Student: The starting design is an 86-residue minibinder against a CheX-like chemotaxis phosphatase domain protein from Bacillota.

Target: MRAETVSPFIDEMVKVFQEELAITCQKKSVSLQNVPVTWHEVNVLIDIRGAAEAAVIYSMEEDTACALAGAFHKDKSFQGYCYEVEDSVKELFNIVSGQALKILENKGLACTLPGPPSVIMGRLHAVPVVSRPLLAVILDTTVGLVRVSVSMVDKAG

Binder: SNQSMELTRPMPGDIKKIIKMLREGAPKKDIEDVALILDVAASFNDDEEVKKLGSQILDGVRAGKSASAIIGLLNRILKLVEKQLQ

Structure prediction before any mutation:
Amino acid sequence: MRAETVSPFIDEMVKVFQEELAITCQKKSVSLQNVPVTWHEVNVLIDIRGAAEAAVIYSMEEDTACALAGAFHKDKSFQGYCYEVEDSVKELFNIVSGQALKILENKGLACTLPGPPSVIMGRLHAVPVVSRPLLAVILDTTVGLVRVSVSMVDKAG
Amino acid sequence: SNQSMELTRPMPGDIKKIIKMLREGAPKKDIEDVALILDVAASFNDDEEVKKLGSQILDGVRAGKSASAIIGLLNRILKLVEKQLQ
């Protein structure tokens, strides 16, 4: 695990948020997470297989998820977390992860998404990961914090 | 362990802490952890040389290069970061 292979999942999120949603992100902090648990209420898990194997978790509060879903549907107002909000954030991060995998492929790392993103609701729930610790990046967005936690193993050869 | 590092971007103080850890003979695992954090934080820097040095420091740590060699790279990234702050 290193910046070159982790950064696409952060940078493509920032790009999609700005270009598609008009949401500005600032990279607030980088740290290690020793315990593989969910950090916020809404957690989008992306599983990656191939030349690199990874678990990527996008964690946010419910209000942030609602705001993202609203922007995804061109400023629709959601009154609370619901099935449509959940579907919207799943699709949003499916787009982000697809773009991140294209960047990895261009760097010589052919990877796939074996399935759609999943959502884990609630804090401190166990997350299936490939290694410890996770790298955690906190982004301060105009709609709330998003924490990106990455567990990754690069296959040699 | 209570030894964690959190970076918003590489600051002179953070780099000096890593140098101190190397001088004090901190475990390789602890050095690799902070080098990974530095690699990612440096990758967000506008200066391409800062990005390169972050990557080189992590590579050097993983390859088992001497503390002296790693400190040399840390001093180079320290100078660039200090210049950014004036």

How does it sit?

Tutor: Every structure and outcome here is computed from a modelled interface rather than measured. The binder's second helix lays Leu36, Ile37, Val40 and Phe44 on a largely hydrophobic patch that includes target Ile10, Val30, Leu32, Leu135 and Val137. Its first helix runs beside the target strand from Lys28 to Ser31, and its third meets target Met1 and Arg2.

Student: Should the candidate with E6R, D33L, L36I and S43A be expected to gain binding?

Tutor: No, it is predicted to lose binding. Arg6 drops the hydrogen bond Glu6 makes to target Ser29, Ile36 misses target Leu135, and Ala43 cannot hydrogen bond to target Ser7. Leu33 adds contact with target Pro133, but the backbone bond from binder Leu7 to target Val30 also goes.

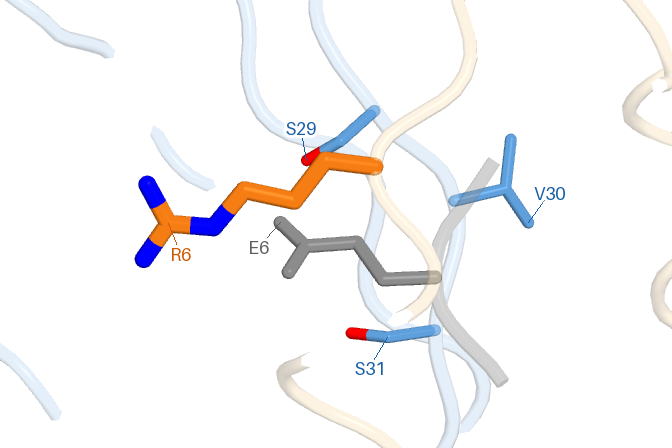
E6R beside target Ser29, Val30 and Ser31, with the old side chain gray, the new one orange and target residues blue. Here and below, any dashes link polar atoms that lie close in one sampled model; only those that persist from model to model count as bonds in the text.

Student: Is the predicted effect of L7M with L36Q positive, negative or null?

Tutor: Negative. Met7 keeps the backbone bond to target Val30. Gln36 trades leucine's packing against target Met1 and Leu135 for a hydrogen bond to the Met1 backbone, probably a poor exchange on a greasy surface.

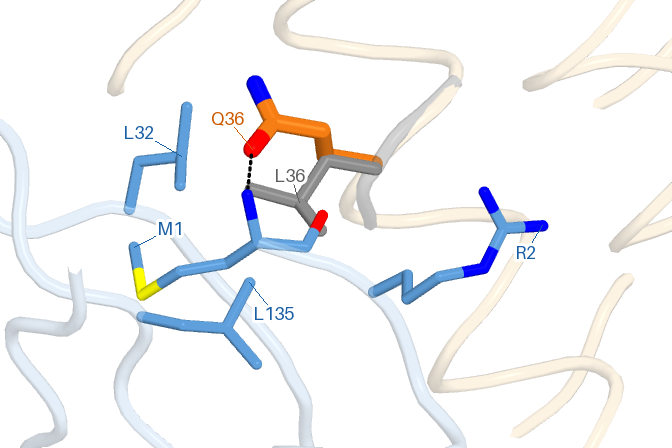
L36Q with target Met1, Arg2, Leu32 and Leu135.

Student: Would D33N and I37E make a stronger or weaker binder?

Tutor: Weaker, by prediction. Asn33 touches target Leu32 just as Asp33 does. Glu37 bonds to that residue's backbone but gives up isoleucine's contact with target Val30, and a charge may be costly against this nonpolar patch.

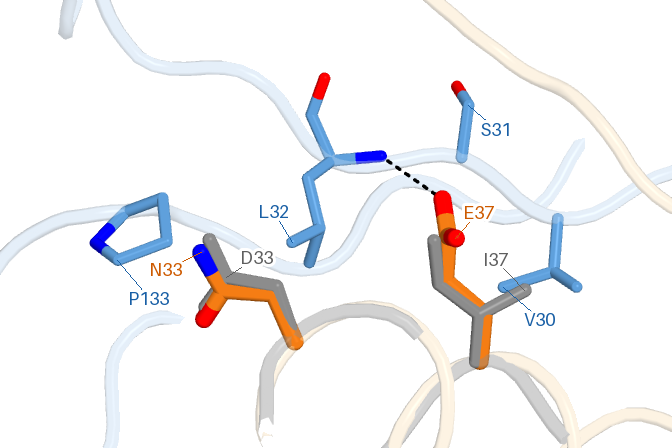
I37E and D33N near target Val30, Ser31, Leu32 and Pro133.

Student: Do E6G, K29R, S43G and R62W count as a predicted gain?

Tutor: No, a loss. The glycines remove hydrogen bonds to target Ser29 and Ser7, and may loosen their helices. Trp62 leans on target Arg2 but lacks Arg62's bond to the target Met1 backbone. Binder position 29 has no steady contact either way.

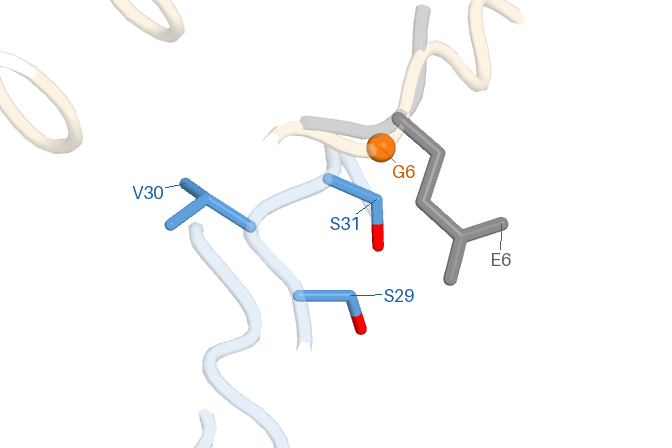
E6G beside target Ser29, Val30 and Ser31.

Student: Which way do T8W, S55Y, D59A and R62I move predicted affinity?

Tutor: Sharply down. Trp8 extends Thr8's contact from target Lys28 to Lys27, and Tyr55 still hydrogen bonds to target Arg2. However, Ala59 loses the salt bridge to Arg2, and Ile62 the bond to target Met1. Releasing the target's N-terminus plausibly contributes.

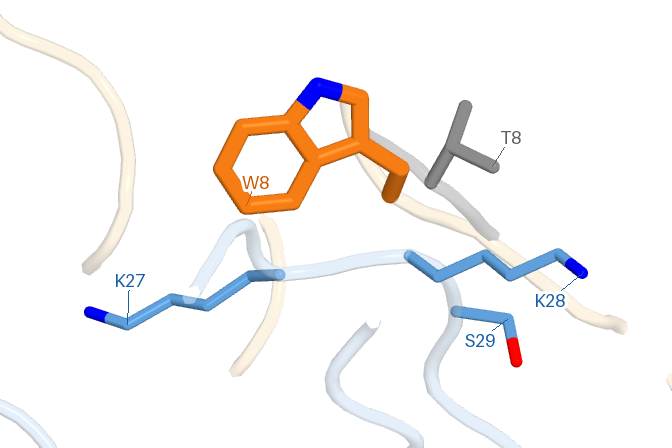
T8W with target Lys27, Lys28 and Ser29.

Student: With T8V, D33V, F44Y and R62K, is the binder modelled as stronger or weaker?

Tutor: Much weaker. Lys62 keeps arginine's contacts, while Val8 and Val33 add target Ser29 and Pro133, respectively. Tyr44 hydrogen bonds to target Asp11 but leaves target Ile10, Val30 and Val137, where phenylalanine rests. The whole binder shifts, perhaps because the hydroxyl draws the ring toward polar partners.

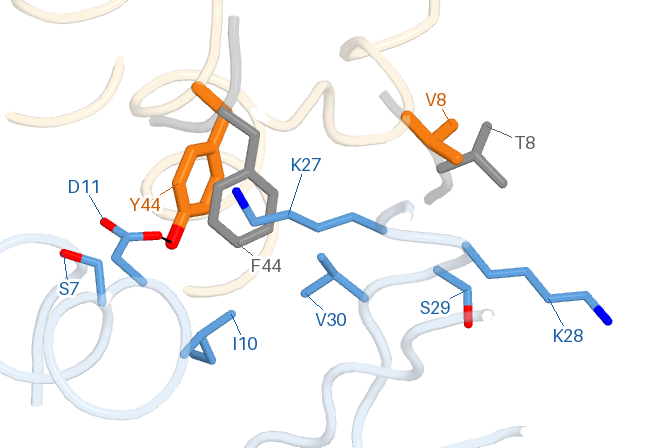
F44Y and T8V among target Ser7, Ile10, Asp11 and Lys27 to Val30.

Student: Should P12R with S55A be considered a gain-of-binding candidate?

Tutor: Yes, it is predicted to gain binding, and it becomes the working design. Binder position 12 makes no steady contact before or after, and Ala55 loses serine's hydrogen bonds to target Arg2. Elsewhere, binder Gln3 now engages target Gln26 and Lys27, while Glu6 leaves target Ser29 and Ser31. Removing a helical proline may let the first helix resettle, though neither substitution is tested alone.

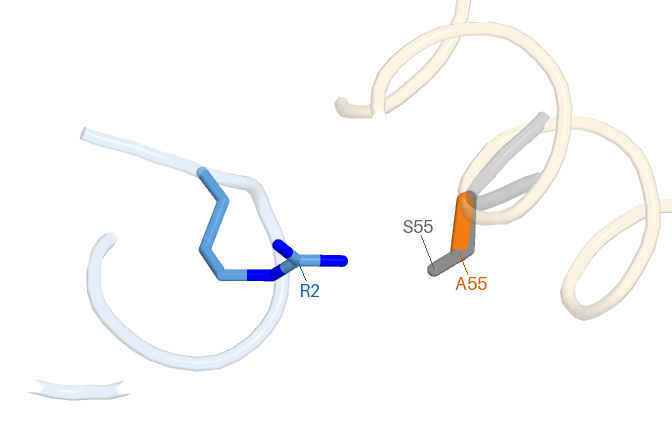
S55A beside target Arg2.

Student: Are Q3N, E6P, P10Q and E48P together computed as positive, negative or null?

Tutor: Positive, so all four join P12R and S55A in the working design. Gln10 touches target Val30 and bonds to its backbone, where proline has no steady contact. Asn3 lets go of target Gln26 and Lys27, but binder Ser4 takes over. Pro6 only grazes target Lys28, Pro48 has no steady partner, and binder Ser43 loses its bond to target Ser7. Gln10 is an attractive explanation, but it is not isolated.

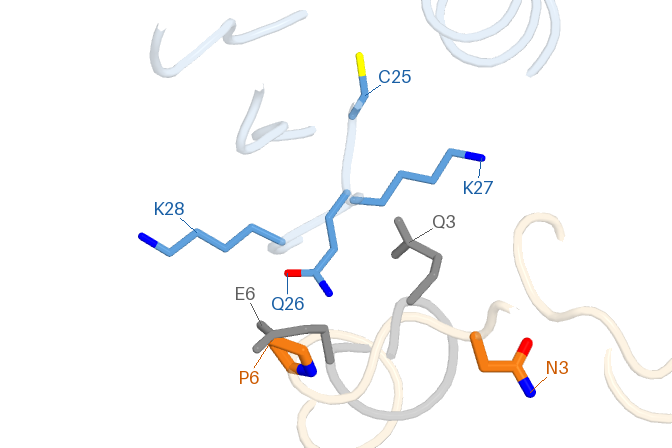
Q3N and E6P along target Cys25 to Lys28.

Student: Would you expect D33W and D39Y to strengthen or weaken that design?

Tutor: Weaken it. Trp33 adds target Pro133, and Tyr39 adds target Arg2 while keeping aspartate's bond to the target Ala3 backbone. Between them, though, binder Leu36 loses target Met1 and Leu135. The bulky rings may prop it away.

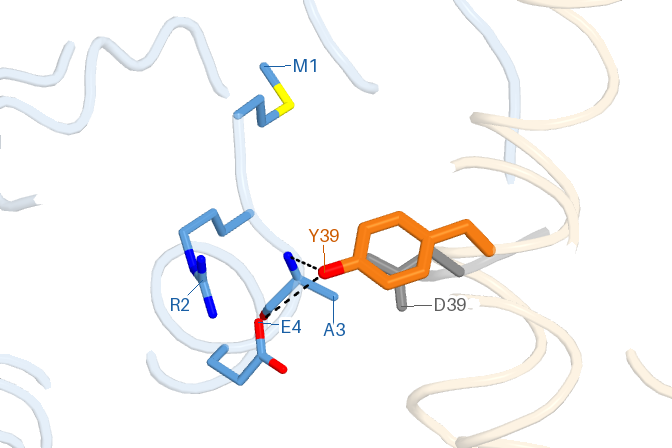
D39Y with target Met1, Arg2, Ala3 and Glu4.

Student: Is S4N with Q10N a predicted gain?

Tutor: No, binding is predicted to fall. Asn4 loses serine's bond to the target Lys27 backbone, and Asn10 loses glutamine's to target Val30. Asparagine is one carbon shorter than glutamine, so reach may matter at position 10.

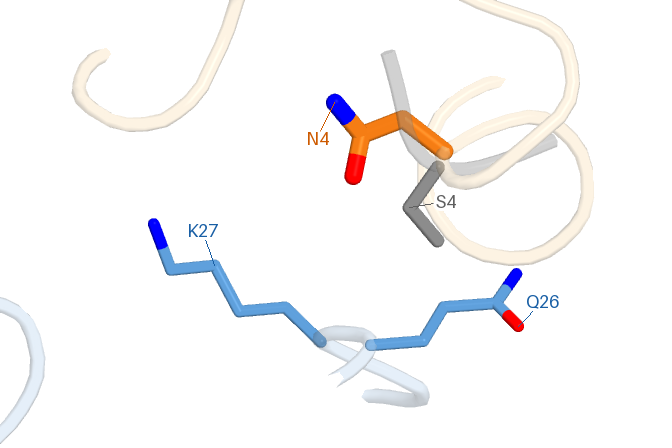
S4N beside target Gln26 and Lys27.

Student: What sign does the predicted effect of D39M with F44Y take?

Tutor: Negative. Met39 still touches target Ala3 but loses the hydrogen bond. Tyr44 again bonds to target Asp11, giving up target Ser7, Ile10 and Val137. Binder Leu36 and Val40 shed contacts too, suggesting a poorer seat for the whole helix.

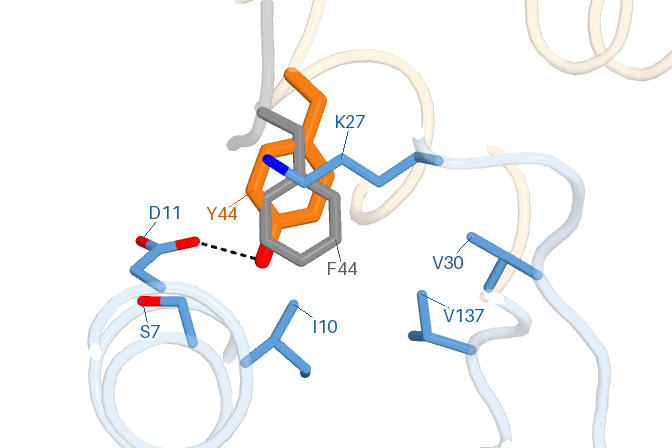
F44Y among target Ser7, Ile10, Asp11, Lys27, Val30 and Val137.

Student: If P6Q, L7E, V40F and A41V are made, is the result stronger or weaker?

Tutor: Far weaker, in the prediction. Phe40 reaches beyond valine's partners to target Val6, Ile10 and Val137, Val41 meets target Val30, and Gln6 bonds to the target Lys28 backbone. Yet Glu7 loses leucine's packing against target Lys27 and Ser29, binder Ser4 detaches, and Leu36 leaves target Leu135. Crowding in the middle could be prying the neighbors off.

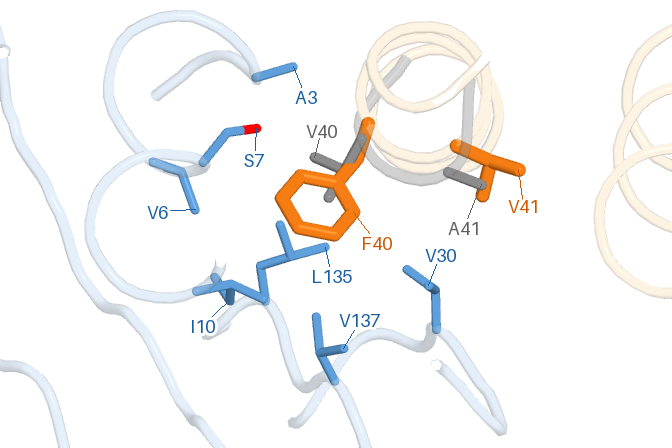
V40F and A41V with target Ala3, Val6, Ser7, Ile10, Val30, Leu135 and Val137.

Student: Should L7G, D33Y, F44W and L58F be expected to improve binding?

Tutor: No, a large loss is predicted. Trp44 keeps target Ile10 and Val137 and bonds to target Asp11, Tyr33 adds target Pro133, and Phe58 meets target Arg2. Against that, Gly7 loses leucine's packing, and binder Asp39 its bond to target Ala3. The contacts don't readily explain so large a drop.

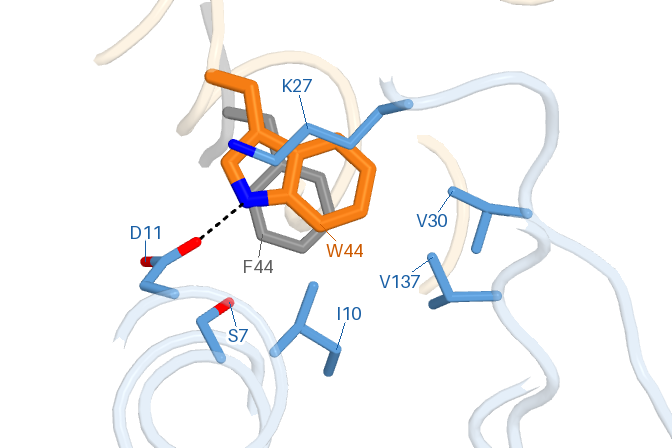
F44W among target Ser7, Ile10, Asp11, Lys27, Val30 and Val137.

Student: Is the modelled effect of L7A, D33K, F44Y and R62Q positive, negative or null?

Tutor: Strongly negative. Ala7 only skims the target strand, Gln62 loses the bond to target Met1, and Tyr44 once more trades hydrophobic packing for target Asp11. Lys33 keeps contact with target Leu32. The scattered losses probably add up.

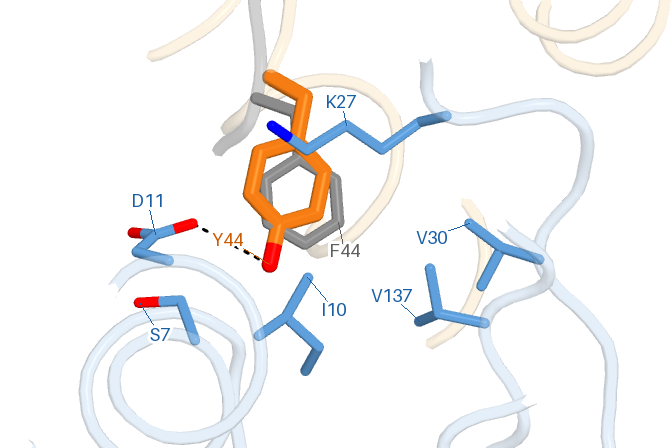
F44Y with target Ser7, Ile10, Asp11, Lys27, Val30 and Val137.

Student: Would P6A and A69E leave the binder stronger or weaker?

Tutor: Neither; predicted binding is comparable, and the working design stays. Ala6, like proline, scarcely meets the target, and position 69, in the fourth helix, has no steady contact. Binder Ser4 slips off target Gln26 at little apparent cost.

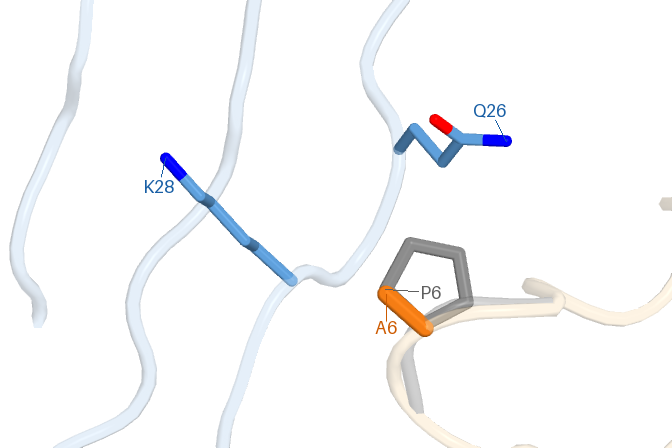
P6A near target Gln26 and Lys28.

Student: Do Q10L, D33M, L36F and F44V make a gain-of-binding candidate?

Tutor: No, predicted binding falls steeply, and the complex is too uncertain to read new contacts from. Leucine cannot make Gln10's side-chain bond to target Val30, valine is much smaller than Phe44, and the residues facing target Leu32 and Leu135 change too. Any of these could contribute.

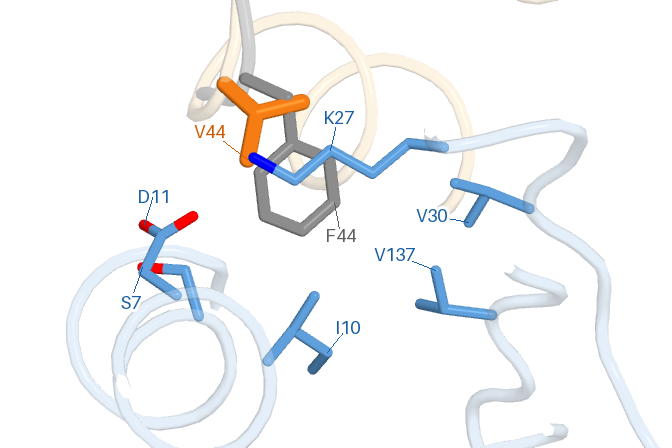
F44V laid onto the working design's pose, with target Ser7, Ile10, Asp11, Lys27, Val30 and Val137.

Student: Which design comes out best overall?

Tutor: The one carrying Q3N, E6P, P10Q, P12R, E48P and S55A. It is predicted to bind far better than the start, with a confidently modelled interface.

Final design: SNNSMPLTRQMRGDIKKIIKMLREGAPKKDIEDVALILDVAASFNDDPEVKKLGAQILDGVRAGKSASAIIGLLNRILKLVEKQLQ

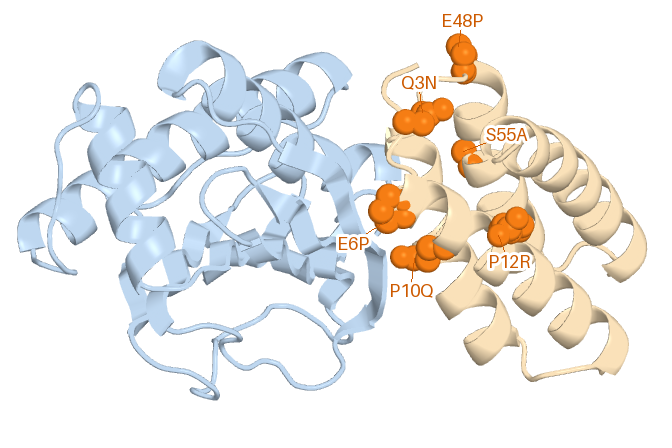
The whole final complex, target pale blue and binder pale orange, with side chains that differ from the start as orange spheres.

Student: So what does this target want from a binder?

Tutor: The predictions favor a hydrophobic center of moderate bulk: binder Leu36 on target Met1 and Leu135, Ile37 and Val40 around target Val30, and Phe44 against target Ile10 and Val137. Along the target strand they favor Leu7 for packing, with Ser4 and the longer Gln10 bonding to the backbone of target Lys27 and Val30. At the target's N-terminus, binder Asp39 and Arg62 bond to backbone, and the acidic Asp59 pairs with target Arg2.

They disfavor candidates with polar residues at binder positions 36 or 37, small or charged ones at 7, added bulk at 33, 39 or 40, or tyrosine, tryptophan or valine at 44. Substitutions always come in groups here, so each preference is an inference. Still, extra contacts repeatedly fail to improve predicted binding when established ones are lost alongside them.